The binder covered a mixed surface of strand, helix and loop on a cyanobacterial toxin of the RelE/ParE family, part of a type II toxin-antitoxin system. Hydrophobic side chains lay there among both acidic and basic ones.

Target sequence: MPHRSRRWRKRFDCGHRGFGKYCHCCAVREMRRQAKAVQRKASREERSQQKRFNGFDLSMLPKAMIKKAKSILGKLTQGVHPGALGGKQFQFDRNLMRIPIGYRHRLLCRRKDDGIEPVELMTHEDYNSISHNTRR

Starting binder, a 117-residue nanobody: QVQLVESGGGLVQSGDSLRLSCTASGRTAILGNMGWYRQAPGKRRELVADINRGGDTNYADSVKGRFTISRDNTKDTVYLQMNSLKPEDTAVYYCNAEKLIGKGQYWGKGTQVTVSS

Predicted starting complex, target first:
Amino acid sequence: MPHRSRRWRKRFDCGHRGFGKYCHCCAVREMRRQAKAVQRKASREERSQQKRFNGFDLSMLPKAMIKKAKSILGKLTQGVHPGALGGKQFQFDRNLMRIPIGYRHRLLCRRKDDGIEPVELMTHEDYNSISHNTRR
Amino acid sequence: QVQLVESGGGLVQSGDSLRLSCTASGRTAILGNMGWYRQAPGKRRELVADINRGGDTNYADSVKGRFTISRDNTKDTVYLQMNSLKPEDTAVYYCNAEKLIGKGQYWGKGTQVTVSS
Repeated sequence: MPHRSRRWRKRFDCGHRGFGKYCHCCAVREMRRQAKAVQRKASREERSQQKRFNGFDLSMLPKAMIKKAKSILGKLTQGVHPGALGGKQFQFDRNLMRIPIGYRHRLLCRRKDDGIEPVELMTHEDYNSISHNTRR
Repeated sequence: QVQLVESGGGLVQSGDSLRLSCTASGRTAILGNMGWYRQAPGKRRELVADINRGGDTNYADSVKGRFTISRDNTKDTVYLQMNSLKPEDTAVYYCNAEKLIGKGQYWGKGTQVTVSS
């Protein structure tokens, strides 16, 4: 039975004709679909990474403020004291500090034994929430 | 992410004291309001006491004068000193913590307190 395949071409459930257990046309289409999905995922991850710095999600900031936030976070990593960045302590907890990022945002930082840890970004609404929840 | 671990529960006699502790562990989290809830068999979980990061406290009427809540923000730990325990204080005591910023709560797995007469 050395004769190749011409007599044994069959129609698969998808309607294509071919040889073997599965439709090669559909297999190629599926591989292309999967390759496109992988590429779309990689593109989404790259755009997400542009709005991140050292694990911080900066996507809530206006574009103009993302650059400033990265600069502040970078300076904190280099050991610049928050006071030099306009940072202030909270009255209710001296181990918490806030650093301005423009006029509408603050970076919340925690004082630790070995330095200053940036924790999260605050909006105006978040700041008001802190004030109401920490009355003496 | 943040895990609350309770300790200090046990079996005691009426009139005894116990001190519960709850420590937040895992990553560094800034916690706002922290507190203790309890649930006896067949009953709804009820607030026992809570304390905000500024130190303001609130107590259920049934425990006022007997229980004292306190916290140590440097250790992310909340304490409940329970004096003059009564059989009706028998319950599982749960630690609760809220995020300081944004929405979110964490719950401990609970610690059993049993007060025999």

Residues are numbered sequentially along each chain, not by an antibody scheme. All structures and outcomes here were model predictions, untested by experiment. Each design was made by editing the best binder so far, called the baseline.

## Design 1: A29K+I101V

Ala29 in the binder's CDR1 loop grazed target Arg110, while Ile101 in CDR3 lay against target Leu108, Glu120, Met122, Asp126 and Ile130. The variant's predicted affinity increased, and both edits entered the baseline. Lys29 formed a salt bridge with target Glu120, and the smaller Val101 kept all of isoleucine's partners except Leu108. Either edit could have supplied the gain.

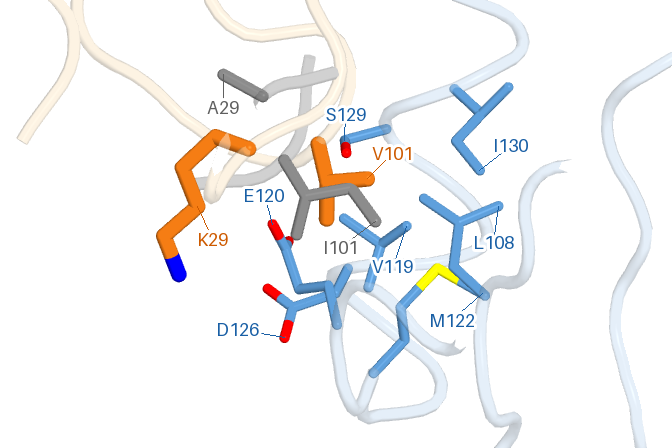
A29K+I101V near target Glu120, Met122 and Ile130, with old side chains gray, new ones orange and target residues blue. In every panel, a dashed line is a polar contact in that particular model; the text counts only contacts that most of the models share.

## Design 2: I30F

Ile30 in CDR1 nestled against target Leu96, Leu108, Arg110 and Val119. Modelled affinity following I30F turned out far lower, and isoleucine stayed. No reliable binding arrangement emerged, suggesting that this largely hydrophobic patch could not accommodate a bigger, rigid ring.

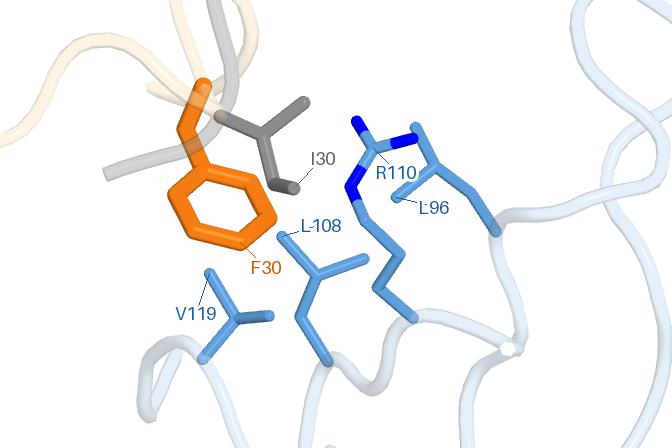
I30F among target Leu96, Leu108, Arg110 and Val119.

## Design 3: K99S

Lys99 in CDR3 had no lasting contact with the target. Predicted affinity for K99S stayed about the same, and the baseline stood. Serine only brushed target Asn133, so neither side chain seemed to contribute much.

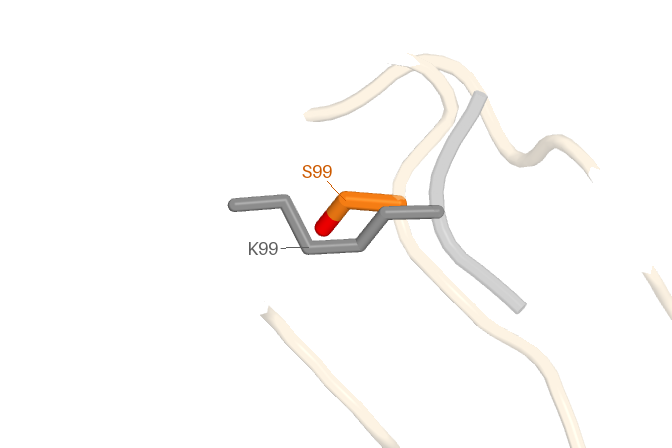
K99S, with no target residue near enough to draw.

## Design 4: R53Y+N58Q

In CDR2, Arg53 rested on target Phe92 and Leu96 and formed a salt bridge with Asp93, while Asn58 grazed target Arg136. After both edits, the binder showed a predicted loss in affinity, and neither was kept. Tyr53 preserved the packing and hydrogen-bonded to Asp93, but Gln58 made no stable contact. Losing the charge pair was a plausible cause, though N58Q may have shared the blame.

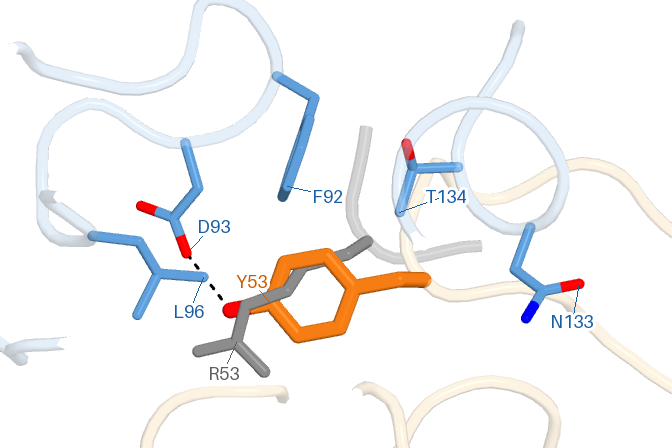
R53Y beside target Phe92, Asp93 and Leu96.

## Design 5: N52D+V101R

Asn52 in CDR2 skimmed target Thr134 and Arg135, and Val101 sat against target Glu120, Met122, Asp126 and Ile130. The variant's computed affinity decreased sharply, leaving the baseline unchanged. The binder could not be placed with confidence, so no contacts showed whether the new acid or the long arginine was responsible.

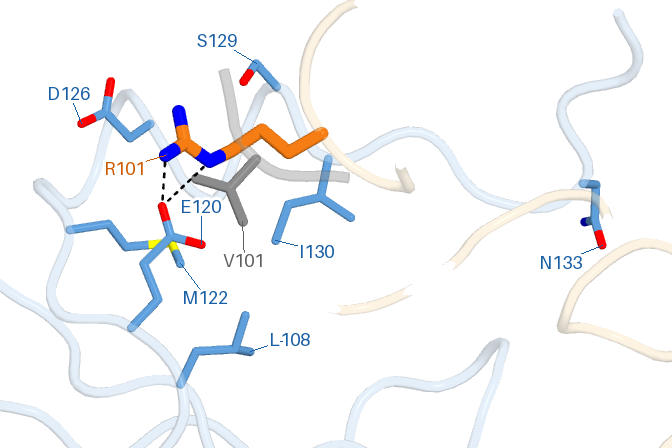
V101R near target Glu120, Met122, Asp126 and Ile130.

## Design 6: R53D

This edit reversed the charge of binder Arg53, the partner of target Asp93. Predicted affinity turned out far lower, and arginine stayed. No dependable complex was obtained. Aspartate probably repelled Asp93 and was too short to cover target Phe92 and Leu96.

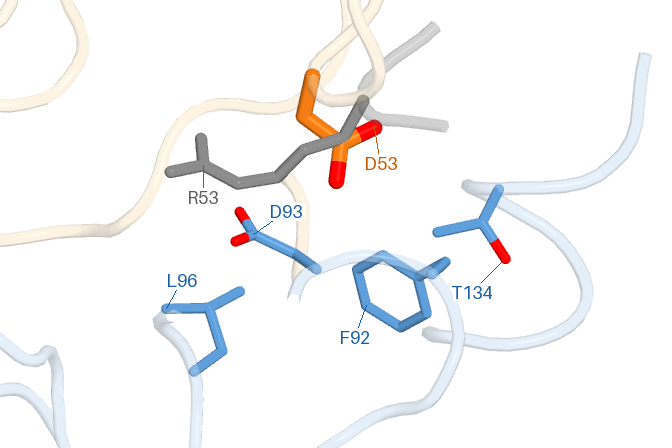
R53D beside target Phe92, Asp93 and Leu96.

## Design 7: N52T

Binder Asn52 made only glancing contact with target Thr134 and Arg135. Predicted affinity for N52T went up, and the edit joined the baseline. Thr52 and binder Asn58 now leaned on target Arg136, while binder Asn33 hydrogen-bonded to the backbone of Arg135. The compact, branched threonine may have helped seat the end of the target chain.

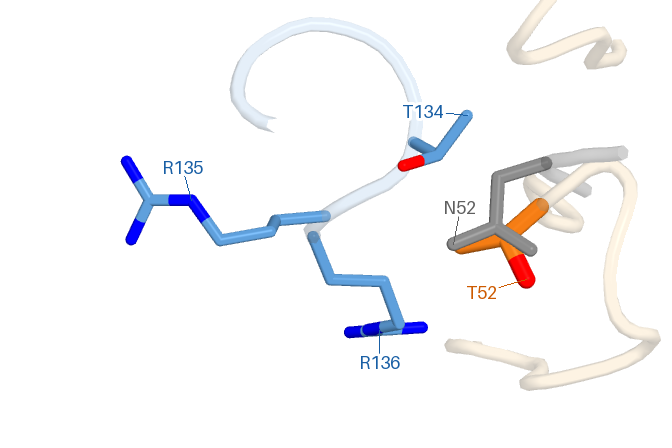
N52T alongside target Thr134, Arg135 and Arg136.

## Design 8: K29Q+G32L

In CDR1, Lys29 paired with target Glu120, and Gly32 brushed target Asn133. After these edits, the binder showed a large loss in predicted affinity, and both were dropped. Its placement became uncertain. Glutamine removed a charge and leucine may have crowded the loop, but their effects could not be separated.

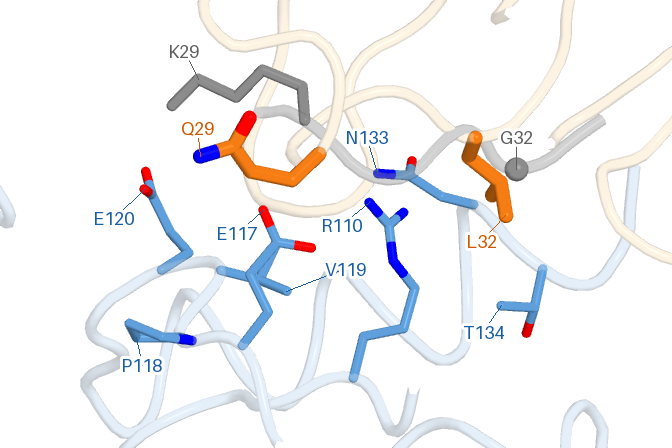
K29Q+G32L near target Arg110, Glu120 and Asn133.

## Design 9: V101Y

Binder Val101 touched target Glu120, Met122, Asp126 and Ile130. The V101Y variant's modelled affinity decreased greatly, so valine remained. Tyrosine gained a hydrogen bond to Glu120 but lost Ile130, and binder Asn33 and Asn58 let go of the target's tail. The bulky ring probably shifted the binder at a cost that the new bond could not repay.

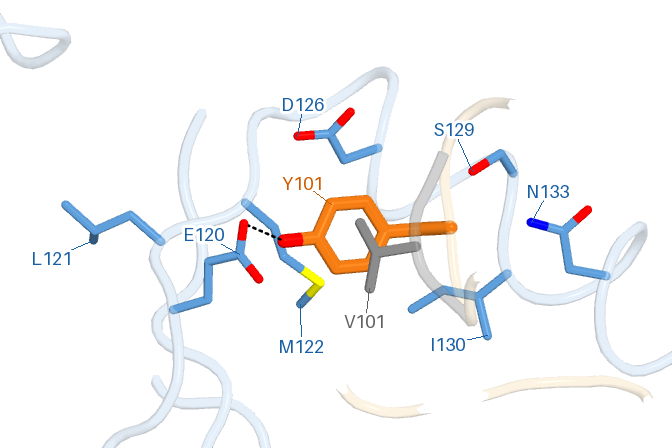
V101Y among target Glu120, Met122, Asp126 and Ile130.

## Design 10: N33K

Asn33 in CDR1 hydrogen-bonded to the backbone of target Arg135. Computed affinity following N33K turned out much lower, and the edit was discarded. Lysine found no steady partner, and other contacts vanished, including binder Leu100 against target Phe92. The short amide apparently offered a bonding geometry that a long, charged chain could not.

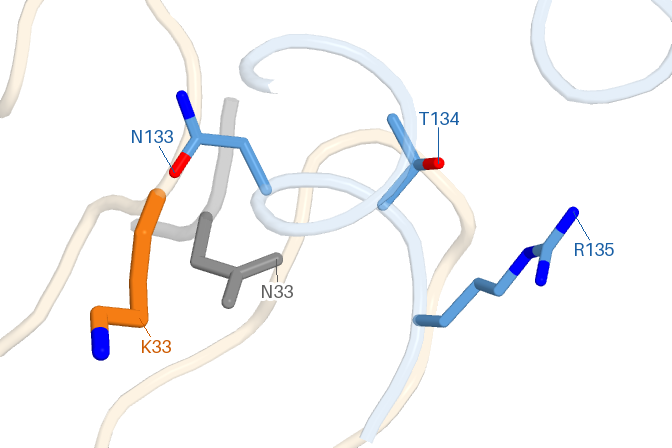
N33K beside target Asn133, Thr134 and Arg135.

## Design 11: G54N+G102S

Gly54 in CDR2 grazed target Phe92, and the backbone of Gly102 in CDR3 hydrogen-bonded to target Ser129 and Asn133. Predicted affinity went down, so both glycines stayed. Asn54 settled against Phe92, but Ser102 lost its hold on the target. Those missing backbone bonds may have outweighed the added packing, although neither edit was tried alone.

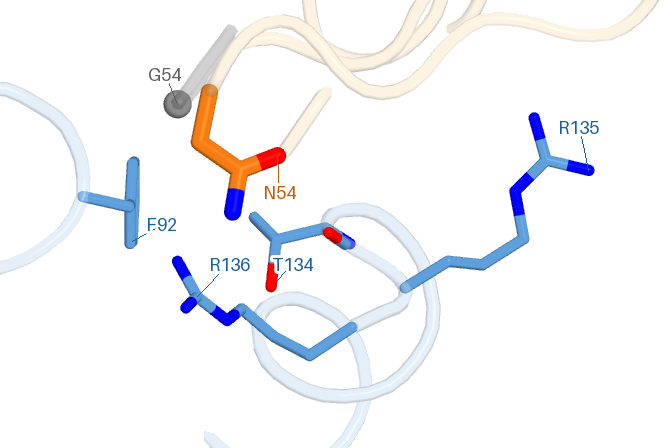
G54N near target Phe92, Thr134 and Arg136.

## Design 12: G32P+L100P

Binder Gly32 lightly touched target Asn133, while Leu100 in CDR3 lay against target Phe92 and Ile130 and bonded through its backbone to Asn133. After these edits, the binder showed a steep predicted loss in affinity, and the baseline held. No trustworthy arrangement was found. Proline restricts the backbone and lacks an amide hydrogen, so it could have disrupted either loop.

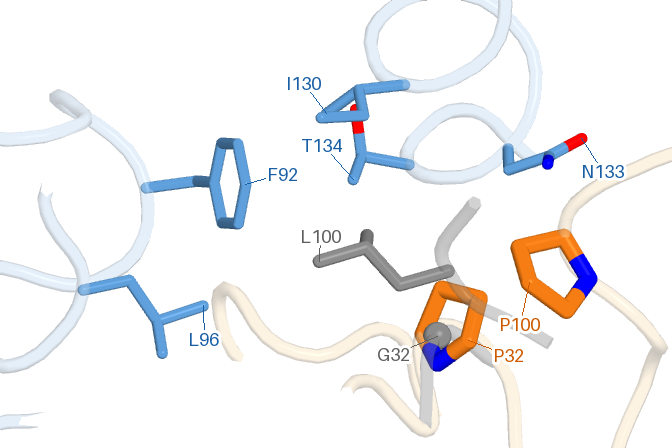
G32P+L100P laid onto the earlier design's pose, near target Phe92, Ile130 and Asn133.

## Design 13: V101T

This edit swapped a methyl for a hydroxyl in binder Val101, whose partners included target Met122 and Ile130. The variant's predicted affinity decreased sharply, and valine was retained. Thr101 bonded through its backbone to target Ser129 but packed only against Asp126. Because threonine and valine are nearly the same shape, the result pointed to a need for hydrophobic character.

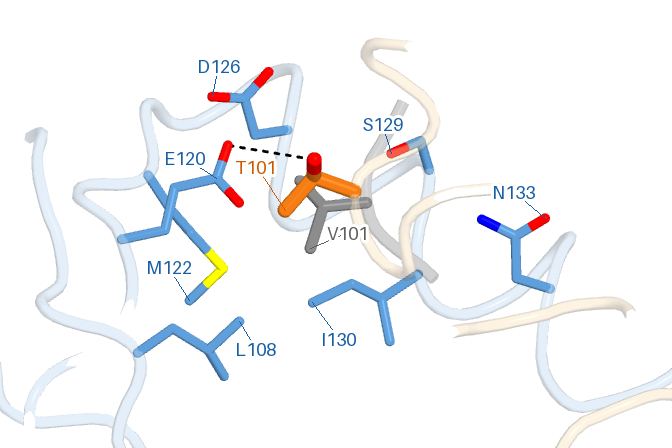
V101T among target Met122, Asp126, Ser129 and Ile130.

## Design 14: T28W+V101N

Thr28 in CDR1 skimmed target Val119, while Val101 occupied the patch around target Met122 and Ile130. Modelled affinity turned out far lower, and neither edit survived. The complex could not be reliably modelled. Polar Asn101 plausibly suffered as threonine had, though the large tryptophan may also have interfered.

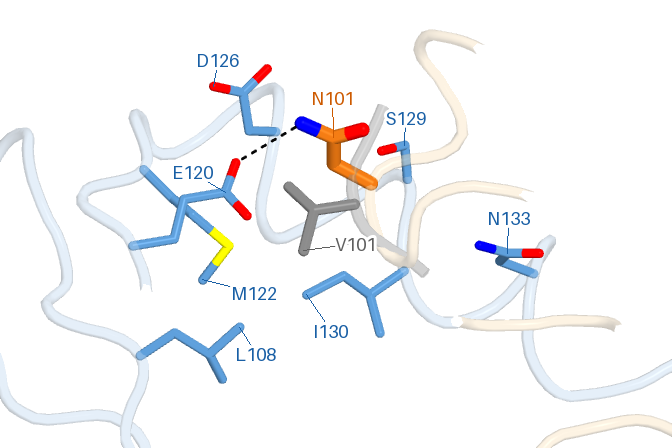
V101N near target Glu120, Met122, Asp126 and Ile130.

## Design 15: E98L

Glu98 in CDR3 had no consistent target partner. Predicted affinity for E98L went up, making this the baseline. Leu98 merely brushed target Asn133, but binder Asn33 gained a backbone-to-backbone hydrogen bond with that residue and packing against target Thr134. Binder Lys29 lost its salt bridge to Glu120. The benefit seemed indirect, perhaps because removing a charge let the target's tail settle closer.

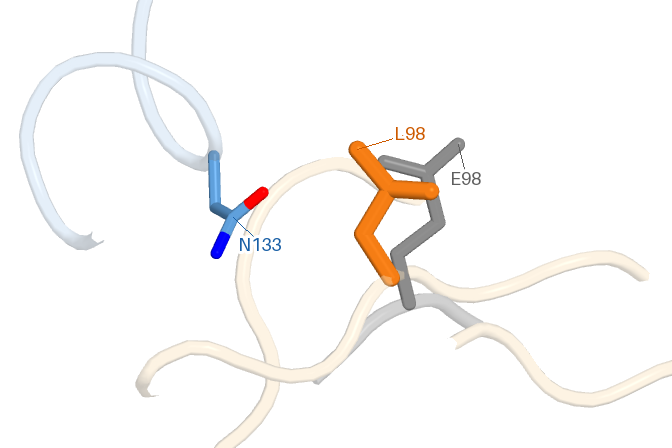
E98L beside target Asn133.

## Design 16: K29A+L31P

In CDR1, Lys29 now only grazed target Arg110, and Leu31 had no stable target contact. After these edits, the binder showed a predicted gain in affinity over the baseline, and both were kept. Ala29 and Pro31 were just as peripheral, although the backbone of binder Thr57 gained a hydrogen bond to target Arg136. Proline may have steadied the loop, but contacts at the edited positions did not explain the gain.

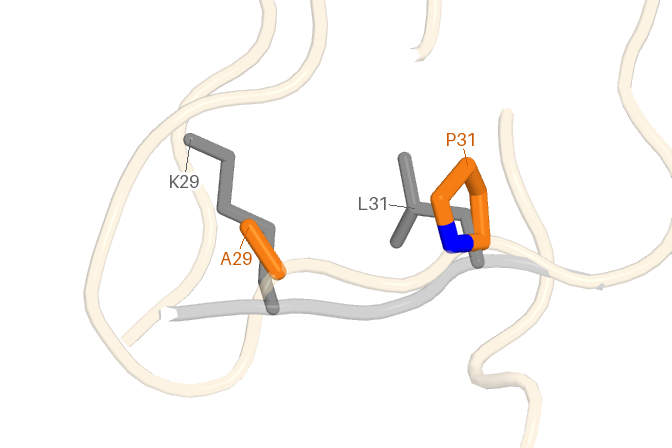
K29A+L31P, with no target residue near enough to draw.

## Design 17: V101R+G102K

Binder Val101 lay against target Glu120, Met122, Asp126 and Ile130, and the Gly102 backbone bonded to target Ser129 and Asn133. The variant's computed affinity decreased greatly, and both edits were rejected. Arg101 formed salt bridges with both acids and Lys102 kept the backbone bonds, yet binder Leu100 lost target Phe92 and its bond to Asn133. Fitting the longer side chains probably displaced this neighbour.

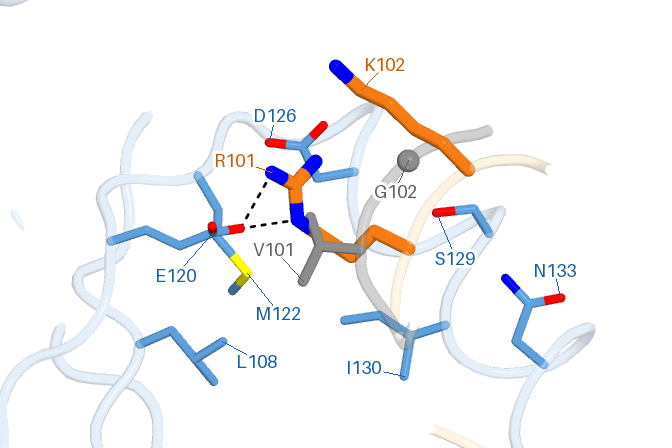
V101R+G102K near target Glu120, Asp126, Ser129 and Asn133.

## What the predictions favored

Design 16 was the best overall, with a confidently modelled interface and predicted binding far better than the start's. It carried L31P+N52T+E98L+I101V, with position 29 back at alanine.

Final binder: QVQLVESGGGLVQSGDSLRLSCTASGRTAIPGNMGWYRQAPGKRRELVADITRGGDTNYADSVKGRFTISRDNTKDTVYLQMNSLKPEDTAVYYCNALKLVGKGQYWGKGTQVTVSS

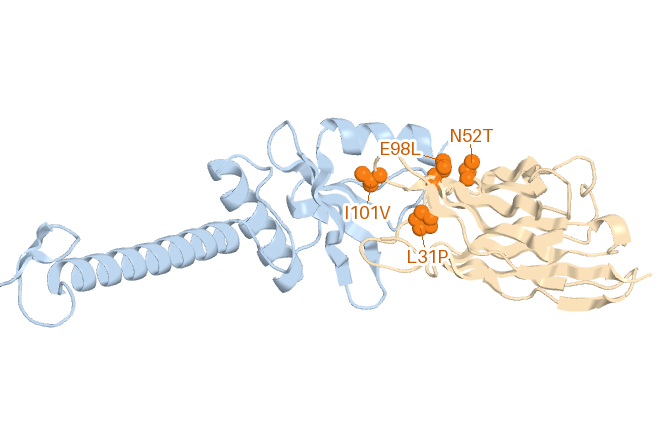
The final complex, with the target pale blue, the binder pale orange and side chains that differ from the start as orange spheres.

The predictions favored closely fitted hydrophobic side chains on the binder: isoleucine at 30 against target Leu96 and Val119, leucine at 100 against Phe92 and Ile130, and valine at 101 against Met122 and Ile130. Charge pairs accompanied them, binder Arg53 with target Asp93 and the unedited framework Asp76 with target Arg110.

Along the target's tail, from Asn133 to Arg136, they favored uncharged binder residues: a short amide at 33, threonine at 52 and leucine at 98. Backbone hydrogen bonds from binder positions 99, 100 and 102 also held target Asn133.

They disfavored an aromatic ring at binder position 30, lysine at 33, an acid at 53, and bulky or polar residues at 101, even those offering new salt bridges. Replacing binder Gly32 or Gly102 also looked risky, though each was changed only alongside another edit.